# Refining a Nanobody Against a RusA Family Endodeoxyribonuclease

The target was a RusA family crossover junction endodeoxyribonuclease from the Terrabacteria group; enzymes of this family cut the four-way DNA junctions formed during recombination. Every structure and every binding result described here was computed, and none was measured in a laboratory.

Target sequence: MTGSRQAEAPPLVLSFELPLPPGVNHQYVTIGRRRVLSKPAQAFKRDVVKLIERSRGNGSLPPSSVARMGASLLGVYLTFFFETPRRRDLDGGLKIALDSLASALDFDDRNVVDLHLTKRIDPLRPRLEVQIETIHDWQFDRSYVYLGHDAGPSPEPDRATESGTDQEFTAQS

The binder was a nanobody of 114 residues, numbered sequentially along the chain shown rather than by an antibody scheme.

Starting design: QVQLVESGGGLVQAEGSLRLSCLVSGDIFSLAIMGWYRQAPGKQREFVARINPAGRTYYADSVRGRFTISKDNSKKTLYLQMGSLQPEDTAVYYCRLDYGREYWGQGTQVTVSS

Structure prediction before any mutation:
């Protein structure tokens, strides 16, 4: 337990504010026989892209930082500030938020090894606060599972299981 | 809005100790990733230590074993306990907070004399 802690190059931390994503029931609509992204969901994805492009253009997000993020294990912290005290599912916007961030920042969401969600209420300024950090001292043991529903335990999460693994459940113990 | 105020710097003899504090205004303290950076004259600002909302800490190799980052959510204060100080630790130390955007304090001078 007292093994040396690996300290590496300076950590990368990104933080920014996004609008709230639409709730699960408002992310997709049915047109004919297909489910497609709703207009609010499309708008959210565009807003994420615009914010990230602004950060690249103003120097807040250098190309080297984007490359480091894509090569690193990641911790992601999402705080949803809803506008009303009415109960909302905390994880309802999770998938669209992560997919949008991964696409805009060019990282593999399989490299997210630490994910925190927090629910808050702010009637004056509803929003999604995001922090993403690189994680350098991640250690696996055989009882540690953080990635994907269709992936078994992985000794190296930065290479999250590719599609095609045929095991739907982890080995039963 | 969010403001960061560092304190605790000063002049100290080699092998001495100092504790830096960073007082944070606002309700976001417990949700933020926080850390310490330093900048010596003529050098680039460098990472010292980081603590995330889960309490996980990271240190630069140059300070590992000598410095300890911690925080007190009730006081909204981030700390850096610096021990076994050496002249090469002389720098302006900056508190950094990441929540929605990055925030920086004004810095506090630490000078280590032989």
């Amino acid at each position: 337990m007292t093994g040396s802690r690996q300290a590496e190059a300076p950590p990368l931390v990104l933080s920014f504010e996004l609008p709230l994503p639409p709730g699960v029931n408002h992310q997709y609509v049915t047109i004919g026989r297909r489910r497609v992204l709703s207009k609010p969901a499309q708008a959210f994805k565009r807003d994420v892209v615009k914010l990230i492009e602004r950060s690249r253009g103003n120097g807040s997000l250098p190309p080297s930082s984007v490359a480091r993020m894509g090569a690193s294990l990641l911790g992601v912290y999402l705080t949803f500030f809803f506008e009303t005290p009415r109960r909302r599912d905390l994880d309802g916007g999770l998938k669209i938020a992560l997919d949008s961030l991964a696409s805009a920042l060019d990282f593999d969401d399989r490299n997210v090894v630490d994910l925190h969600l927090t629910k808050r209420i702010d009637p004056l300024r509803p929003r999604l606060e995001v922090q993403i950090e690189t994680i350098h001292d991640w250690q696996f043991d055989r009882s540690y599972v953080y990635l994907g529903h269709d992936a078994g335990p992985s000794p190296e999460p930065d290479r999250a299981t590719e599609s095609g693994t045929d095991q739907e459940f982890t080995a039963q113990s | 809005q969010v403001q960061l105020v560092e304190s605790g710097g000063g002049l100290v003899q080699a092998e001495g100790s100092l504790r830096l504090s960073c007082l944070v205004s606002g309700d976001i303290f417990s949700l933020a990733i926080m850390g310490w950076y330093r900048q010596a004259p003529g050098k680039q600002r460098e990472f010292v230590a980081r603590i995330n909302p889960a309490g996980r800490t990271y240190y630069a190799d140059s300070v590992r074993g000598r410095f300890t980052i911690s925080k007190d959510n009730s006081k909204k204060t981030l700390y850096l306990q610096m021990g076994s100080l050496q002249p090469e630790d002389t720098a302006v130390y900056y508190c950094r907070l990441d929540y929605g955007r990055e925030y920086w304090g004004q810095g506090t001078q630490v000078t280590v004399s032989s």

In the starting model, all three CDR loops met the target. In CDR1, the binder's Leu31 lay against the target's Thr118, and its backbone hydrogen-bonded to Gln131; Ile33 sat among Val13, Tyr77, Gln131 and Glu133. CDR2 supplied charge and polarity. Arg50 formed a salt bridge with the target's Glu133, Arg56 formed another with Asp114, and Asn52 hydrogen-bonded to Tyr77 and Glu133. Pro53 rested on Tyr77, and Tyr58 on Asp137. In CDR3, Asp98 touched Val13, Tyr99 lay against Phe81 and Glu129, and Gly100 made a backbone-to-backbone hydrogen bond with Phe16.

## 1. Ser30→Asp and Gly100→Phe

The first candidate paired an edit in CDR1, Ser30→Asp, with one in CDR3, Gly100→Phe. Predicted binding was improved, and the candidate became the current lead. Residue 30 stayed at the margin, only grazing the target's Arg120 before and after. At position 100, the backbone bond to Phe16 gave way to one with Ser15, while the new ring rested against Ser15, Phe16, Glu17 and Glu129. Tyr99 also gained a hydrogen bond to Glu129. The added aromatic surface probably helped, although the two edits were not separated.

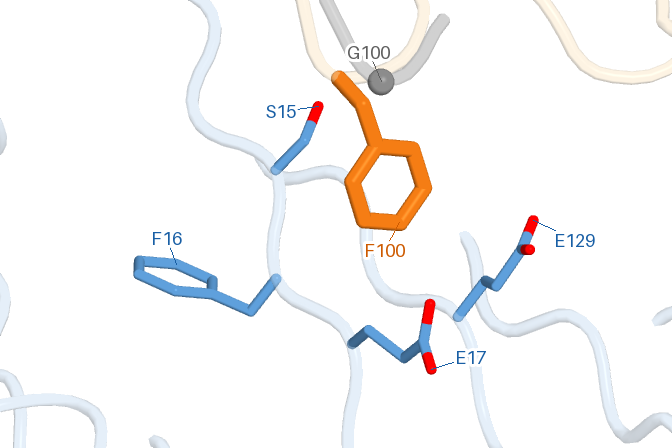
Gly100→Phe, with the old side chain in gray, the new one in orange and the target's Ser15, Phe16, Glu17 and Glu129 in blue. Each close-up shows one of several predicted models, with close polar atoms joined by dashes; only those that persist from model to model count as bonds in the text.

## 2. Ala54→Asn

The next edit, Ala54→Asn, fell in CDR2. Predicted affinity was lower, so the current lead was kept. Alanine had lain against the target's His116; asparagine kept that contact and added a hydrogen bond to Asp114. Elsewhere, Phe47 and Arg50 gained contacts with Pro10 and Pro11, but Leu31 lost its backbone bond to Gln131. Asparagine's greater bulk may have cost more than its new bond returned.

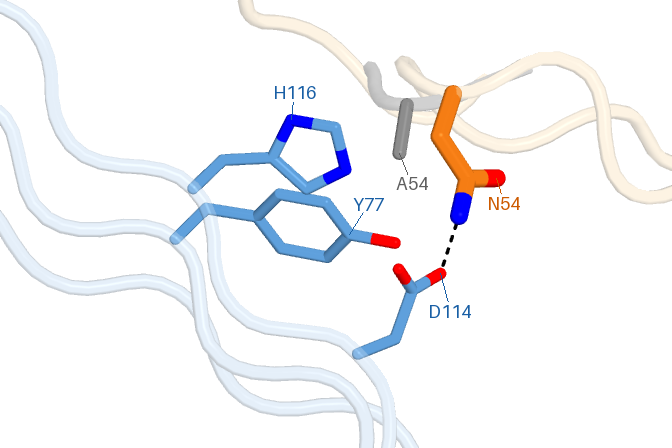
Ala54→Asn, shown with the target's Tyr77, Asp114 and His116.

## 3. Leu31→Ala and Tyr58→Phe

This candidate combined Leu31→Ala in CDR1 with Tyr58→Phe in CDR2. It was inferior by the score, a plain loss in predicted binding, and was set aside. In the current lead, Leu31 lay against the target's Thr79, Thr118 and Arg120. Alanine lost all three side-chain contacts and retained only the backbone bond to Gln131. Phe58 still touched Ile135, as tyrosine had. The shortened side chain at 31 is a plausible cause, but the loss of tyrosine's hydroxyl at 58 cannot be ruled out.

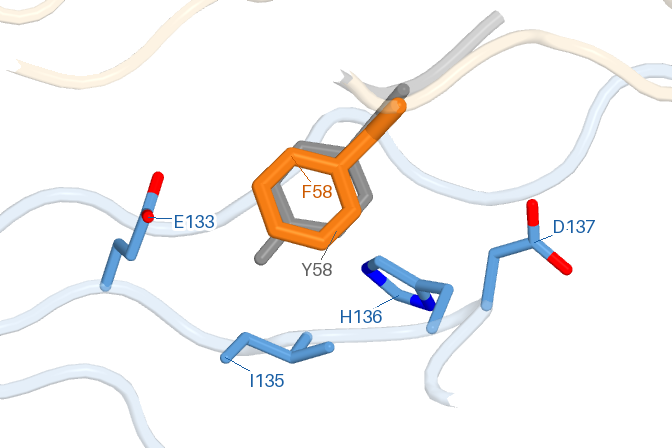
Tyr58→Phe, shown with the target's Glu133, Ile135, His136 and Asp137.

## 4. Tyr58→Arg and Tyr99→Phe

Here Tyr58→Arg in CDR2 was joined by Tyr99→Phe in CDR3. Predicted binding was far weaker, and the lead did not change. Before the edits, Tyr58 touched the target's Ile135, while Tyr99 hydrogen-bonded to Glu129 and lay against Glu129 and Gln131. The model could not place the edited binder reliably, so its new contacts cannot be read. Phenylalanine has no hydroxyl with which to replace the bond to Glu129, which may have contributed, but the share of each edit is unknown.

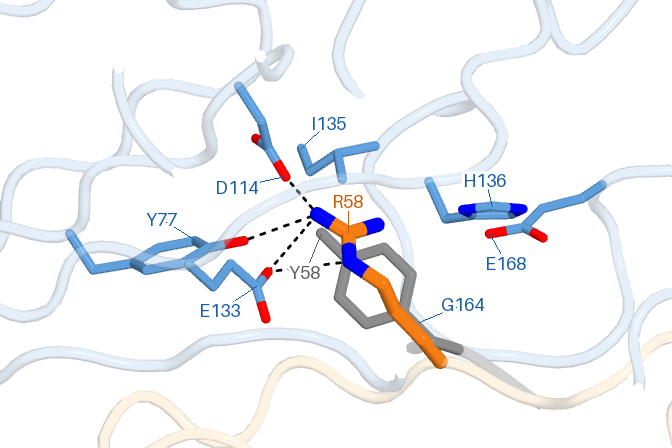
Tyr58→Arg, shown with the target's Tyr77, Asp114, Glu133, Ile135, His136, Gly164 and Glu168.

## 5. Ala54→Ser

Position 54 in CDR2 was edited again, this time as Ala54→Ser. Predicted affinity rose, and serine was carried forward in the new current lead. The contact between alanine and the target's His116 was replaced by a hydrogen bond to Asp114. Asparagine had made that bond too, yet had scored worse, so the bond alone cannot be the whole story. Serine's combination of small size and polarity may suit the site better.

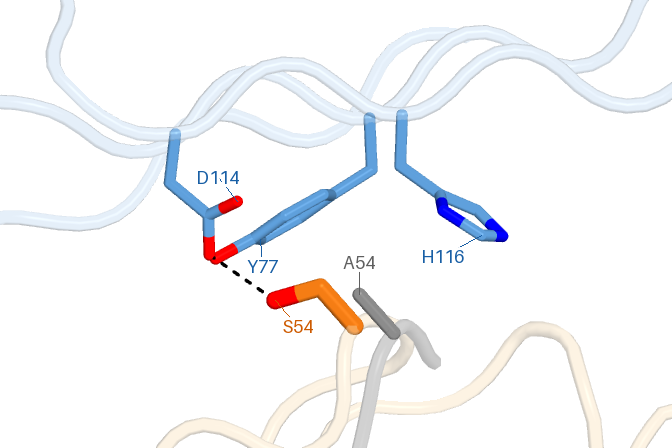
Ala54→Ser, shown with the target's Tyr77, Asp114 and His116.

## 6. Phe100→Leu

In CDR3, Phe100→Leu was tried alone. Predicted affinity fell sharply, and phenylalanine stayed in the lead. Leucine still reached the target's Phe16, Glu17 and Glu129, but no longer touched Ser15. The change in contacts was modest beside the size of the drop. Leucine is greasy but smaller than phenylalanine and not aromatic, so the patch probably rewards the broad, flat ring.

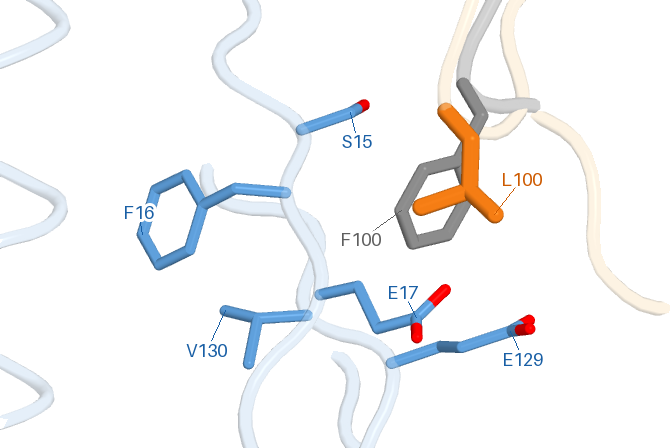
Phe100→Leu, shown with the target's Ser15, Phe16, Glu17, Glu129 and Val130.

## 7. Arg50→Lys and Tyr99→Arg

This pair joined Arg50→Lys in CDR2 to Tyr99→Arg in CDR3. Predicted binding was greatly reduced, and neither edit was kept. Lys50 preserved the salt bridge to the target's Glu133 and the contact with Pro11, but lost the side-chain hydrogen bond to the backbone of Thr134. Arg99 gained a salt bridge with Glu129 and a hydrogen bond to Thr79, while giving up contact with Gln131. The binder also shifted, and Asp27 lost its backbone bond to Arg120. New charge pairing evidently did not make up for the other changes; which edit did the harm is unresolved.

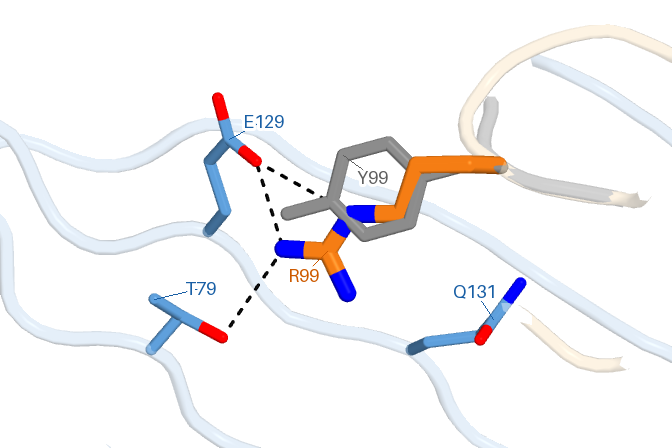
Tyr99→Arg, with the old binder laid onto the new pose, shown with the target's Thr79, Glu129 and Gln131.

## 8. Arg50→Tyr

Arg50→Tyr then tested the same CDR2 position alone. Predicted binding was essentially unchanged, and the current lead stood. Tyrosine lost both the salt bridge with the target's Glu133 and the bond to the backbone of Thr134, but lay against Pro10 as well as Pro11. The binder shifted: Ile33 lost Tyr77 and Glu133, while Asn52 gained a contact with Glu133. Aromatic contact with the prolines may have offset the missing charge.

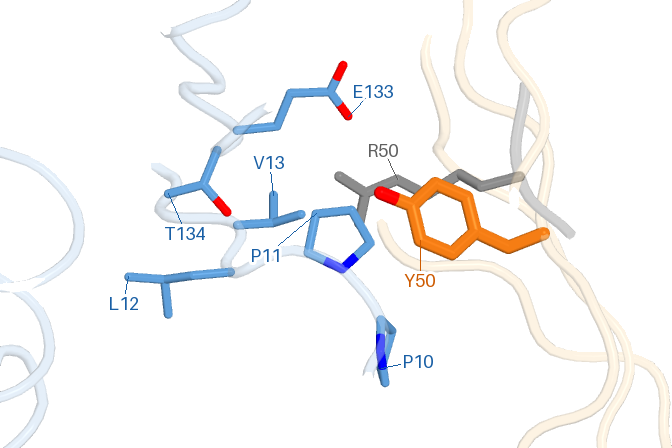
Arg50→Tyr, shown with the target's Pro10, Pro11, Leu12, Val13, Glu133 and Thr134.

## 9. Pro53→Thr and Arg56→Pro

Two CDR2 edits came together in this candidate, Pro53→Thr and Arg56→Pro. It was far inferior by the score for predicted binding, and the lead remained in place. Pro53 had rested on the target's Tyr77 and Arg56 on Trp138. No trustworthy placement emerged for the edited side chains, so the replacement contacts are unknown. Proline at 56 cannot supply arginine's positive charge near this acidic part of the target, a likely handicap, though the edits were not tested apart.

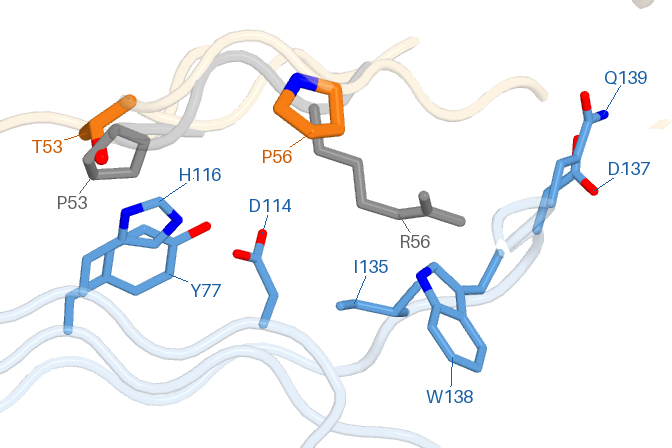
Pro53→Thr and Arg56→Pro, shown with the target's Tyr77, Asp114, His116, Ile135, Asp137, Trp138 and Gln139.

## 10. Leu31→Tyr and Phe100→Gln

Leu31→Tyr in CDR1 was paired with Phe100→Gln in CDR3. Predicted affinity was far lower, and the lead was retained. Leu31 had covered the target's Thr79, Thr118 and Arg120, and Phe100 had covered Ser15, Phe16, Glu17 and Glu129. The edited complex was not modelled with confidence, leaving its contacts uncertain. Glutamine is polar and lacks an aromatic ring, so it was probably a poor substitute at 100; the effect of Tyr31 remains unknown.

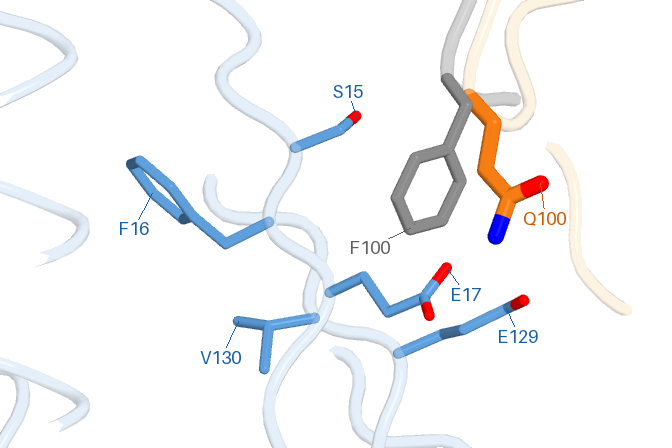
Phe100→Gln, laid onto the earlier design's pose, shown with the target's Ser15, Phe16, Glu17, Glu129 and Val130.

## 11. Tyr58→Lys and Phe100→Leu

This candidate set Tyr58→Lys in CDR2 beside Phe100→Leu in CDR3. Predicted binding was much weaker, and both edits were dropped. Lys58 exchanged tyrosine's contact with the target's Asp137 for a salt bridge to the same residue. Leu100, however, kept only Glu129 of the four residues phenylalanine had touched, and the binder shifted. Since Phe100→Leu had scored far worse alone, it probably explains much of the loss, whatever Lys58 contributed.

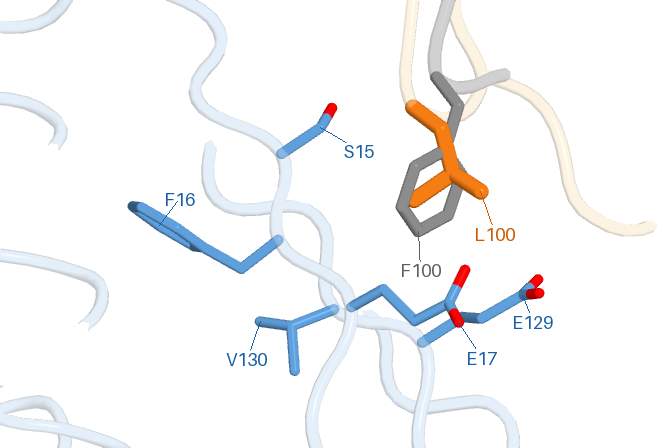
Phe100→Leu, made alongside Tyr58→Lys, shown with the target's Ser15, Phe16, Glu17, Glu129 and Val130.

## 12. Tyr59→Gly

Tyr59→Gly removed a large side chain near the end of CDR2. Predicted binding was stronger, and glycine entered the current lead. Tyr59 had made only marginal contact with the target's Glu8, and Gly59 made no lasting contact at all. Pro53 gained a contact with His116, while Phe47 lost Pro11. Little was given up at 59 itself, but these small exchanges do not clearly explain the gain.

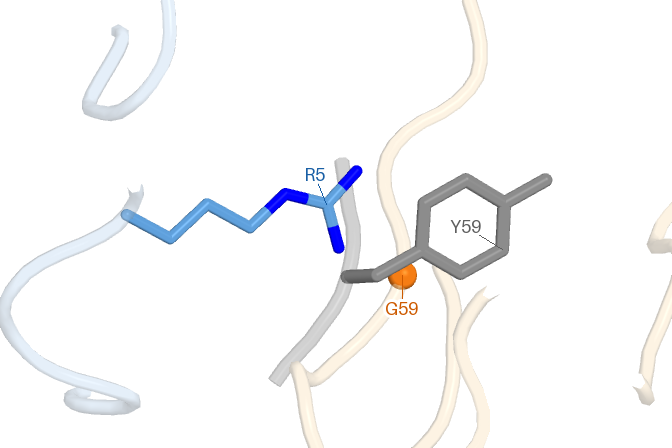
Tyr59→Gly, shown with the target's Arg5.

## 13. Leu31→Ile and Asp98→Glu

Leu31→Ile in CDR1 was combined with Asp98→Glu in CDR3. The candidate was superior by the score for predicted binding and became the current lead. Ile31 kept the target's Thr79 and Thr118, lost Arg120, and made a backbone hydrogen bond to Gln131. At 98, aspartate's backbone bond to Gln131 was replaced by glutamate's contact with Val13. The binder shifted, and Phe100 lost its backbone bond to Ser15. Isoleucine preserved the greasy character at 31, but the contacts do not show which edit brought the improvement.

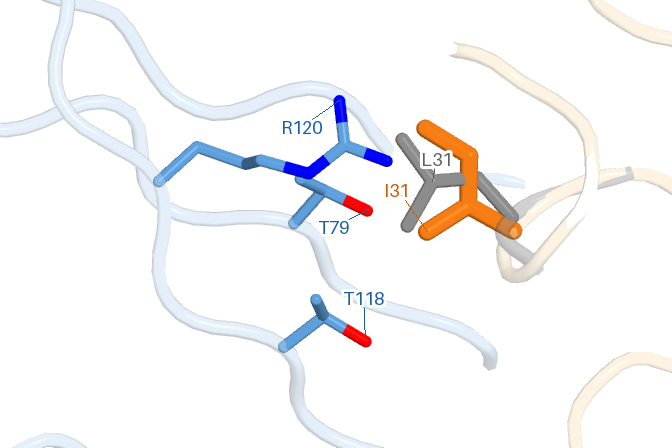
Leu31→Ile, with the old binder laid onto the new pose, shown with the target's Thr79, Thr118 and Arg120.

## 14. Asn52→Ser and Arg101→Ser

Asn52→Ser in CDR2 accompanied Arg101→Ser in CDR3. Predicted affinity was about the same, and the lead was not replaced. Asn52 had hydrogen-bonded to the target's Tyr77, Asp114 and Glu133; Ser52 kept only its contact with Tyr77. Residue 101 had no steady contact in either form. The binder shifted, and Ile31 lost Thr79. The contacts do not explain why losing three hydrogen bonds cost so little.

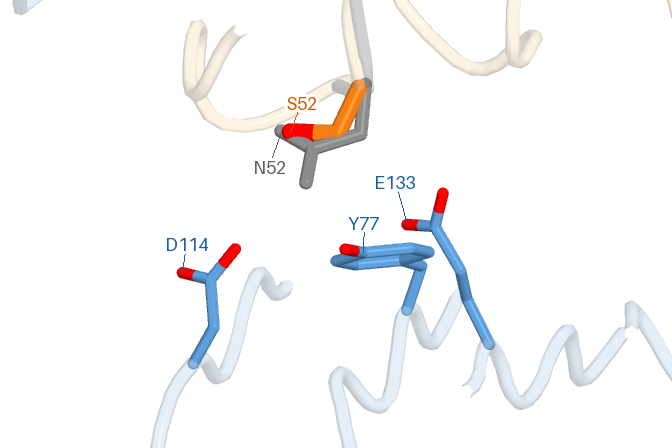
Asn52→Ser, with the old binder laid onto the new pose, shown with the target's Tyr77, Asp114 and Glu133.

## 15. Glu98→Ser and Phe100→Leu

Both edits in this candidate, Glu98→Ser and Phe100→Leu, lay in CDR3. Predicted binding was severely reduced, and the lead held. Ser98 only grazed the target's Val13 and Gln131, whereas Glu98 had rested firmly on Val13. Leu100 kept Glu129 but lost Ser15 and Phe16. A new salt bridge between Asp27 and Arg120 did not rescue the score. The loss of the aromatic ring again offers a likely partial reason; the effect of Ser98 was not isolated.

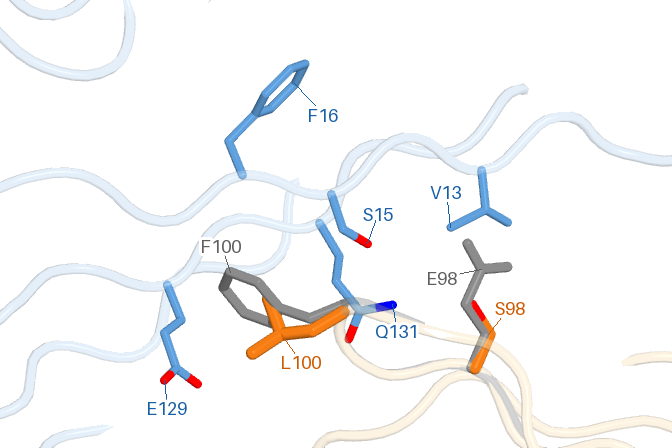
Glu98→Ser and Phe100→Leu, with the old binder laid onto the new pose, shown with the target's Val13, Ser15, Phe16, Glu129 and Gln131.

## 16. Arg101→Ser

Arg101→Ser was now made alone in CDR3. Predicted binding was again unchanged, and arginine stayed in the lead. Neither side chain held a steady contact with the target, which fits the flat result. The binder's position shifted, and its Asp61 moved out of the neighborhood of the like-charged Glu8, with no clear benefit.

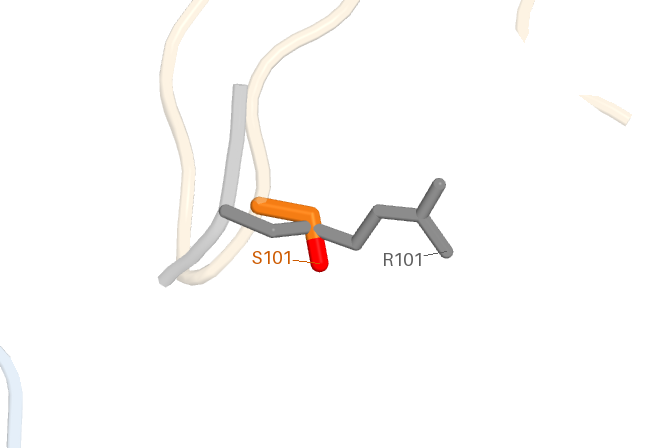
Arg101→Ser, with no target residue close enough to be drawn.

## 17. Pro53→Arg

The last edit, Pro53→Arg, returned to CDR2. Predicted affinity was far lower, and proline was kept. Arg53 still touched the target's Tyr77 and gained hydrogen bonds to Thr79 and Gln131, but lost His116. The binder shifted, and CDR1 lost Asp27's backbone bond and Asp30's salt bridge, both to Arg120, along with Ile31's contact with Thr79. A long, charged side chain probably fits poorly where compact proline had sat.

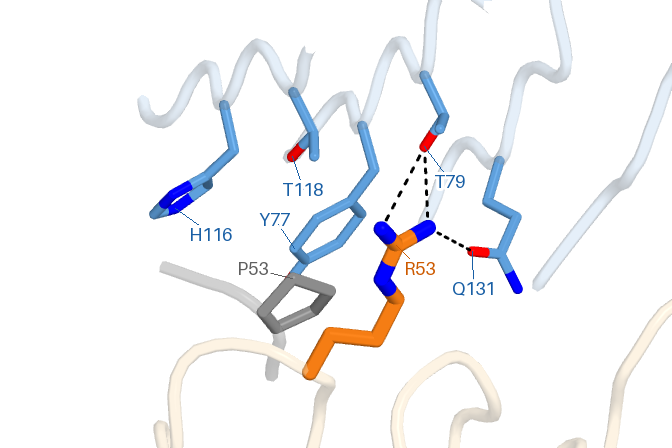
Pro53→Arg, shown with the target's Tyr77, Thr79, His116, Thr118 and Gln131.

## The final design

The best design overall was the lead established by Leu31→Ile and Asp98→Glu. It also carried Ser30→Asp, Ala54→Ser, Tyr59→Gly and Gly100→Phe, and its predicted binding was far better than that of the starting design.

Final design: QVQLVESGGGLVQAEGSLRLSCLVSGDIFDIAIMGWYRQAPGKQREFVARINPSGRTYGADSVRGRFTISKDNSKKTLYLQMGSLQPEDTAVYYCRLEYFREYWGQGTQVTVSS

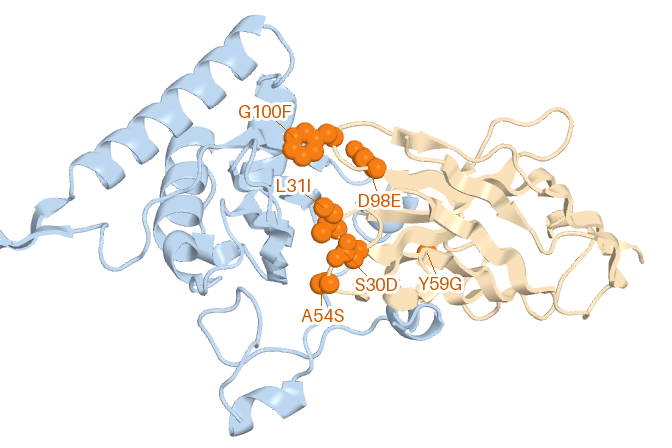
The whole final complex, with the target in pale blue, the binder in pale orange and the side chains that differ from the start as orange spheres.

## What this target wants from a binder

The predictions favor an aromatic ring at position 100, resting on the target's Ser15, Phe16 and Glu129. This is the clearest lesson: leucine scored far worse alone and in both of its pairings. Glutamine also failed, though only alongside another edit.

Position 53 favors compact proline against Tyr77 and His116, and arginine should be avoided there. Position 54 favors a small polar side chain: serine outscored alanine, while the larger asparagine fell short. At 59, glycine was preferred to tyrosine.

Other preferences are less certain. A branched, greasy residue suits position 31, near Thr79 and Thr118, but every edit there came with another. Tyrosine at 99, bonded to Glu129, and at 58, near Asp137, is best kept, since their replacements appeared only in losing pairs. The same caution covers Arg56, which in the final model formed salt bridges with Asp114, Glu133 and Asp137. Glutamate at 98 and aspartate at 30 belonged to winning pairs, so their own worth is unproven.

Some positions look more forgiving. Arg50 could become tyrosine without a predicted loss, despite its salt bridge to Glu133. Serine was tolerated at 101, and at 52 when paired with that edit. Overall, the predictions favor shape and aromatic contact at the center of the site, and they warn against assuming that an added hydrogen bond or salt bridge will improve binding.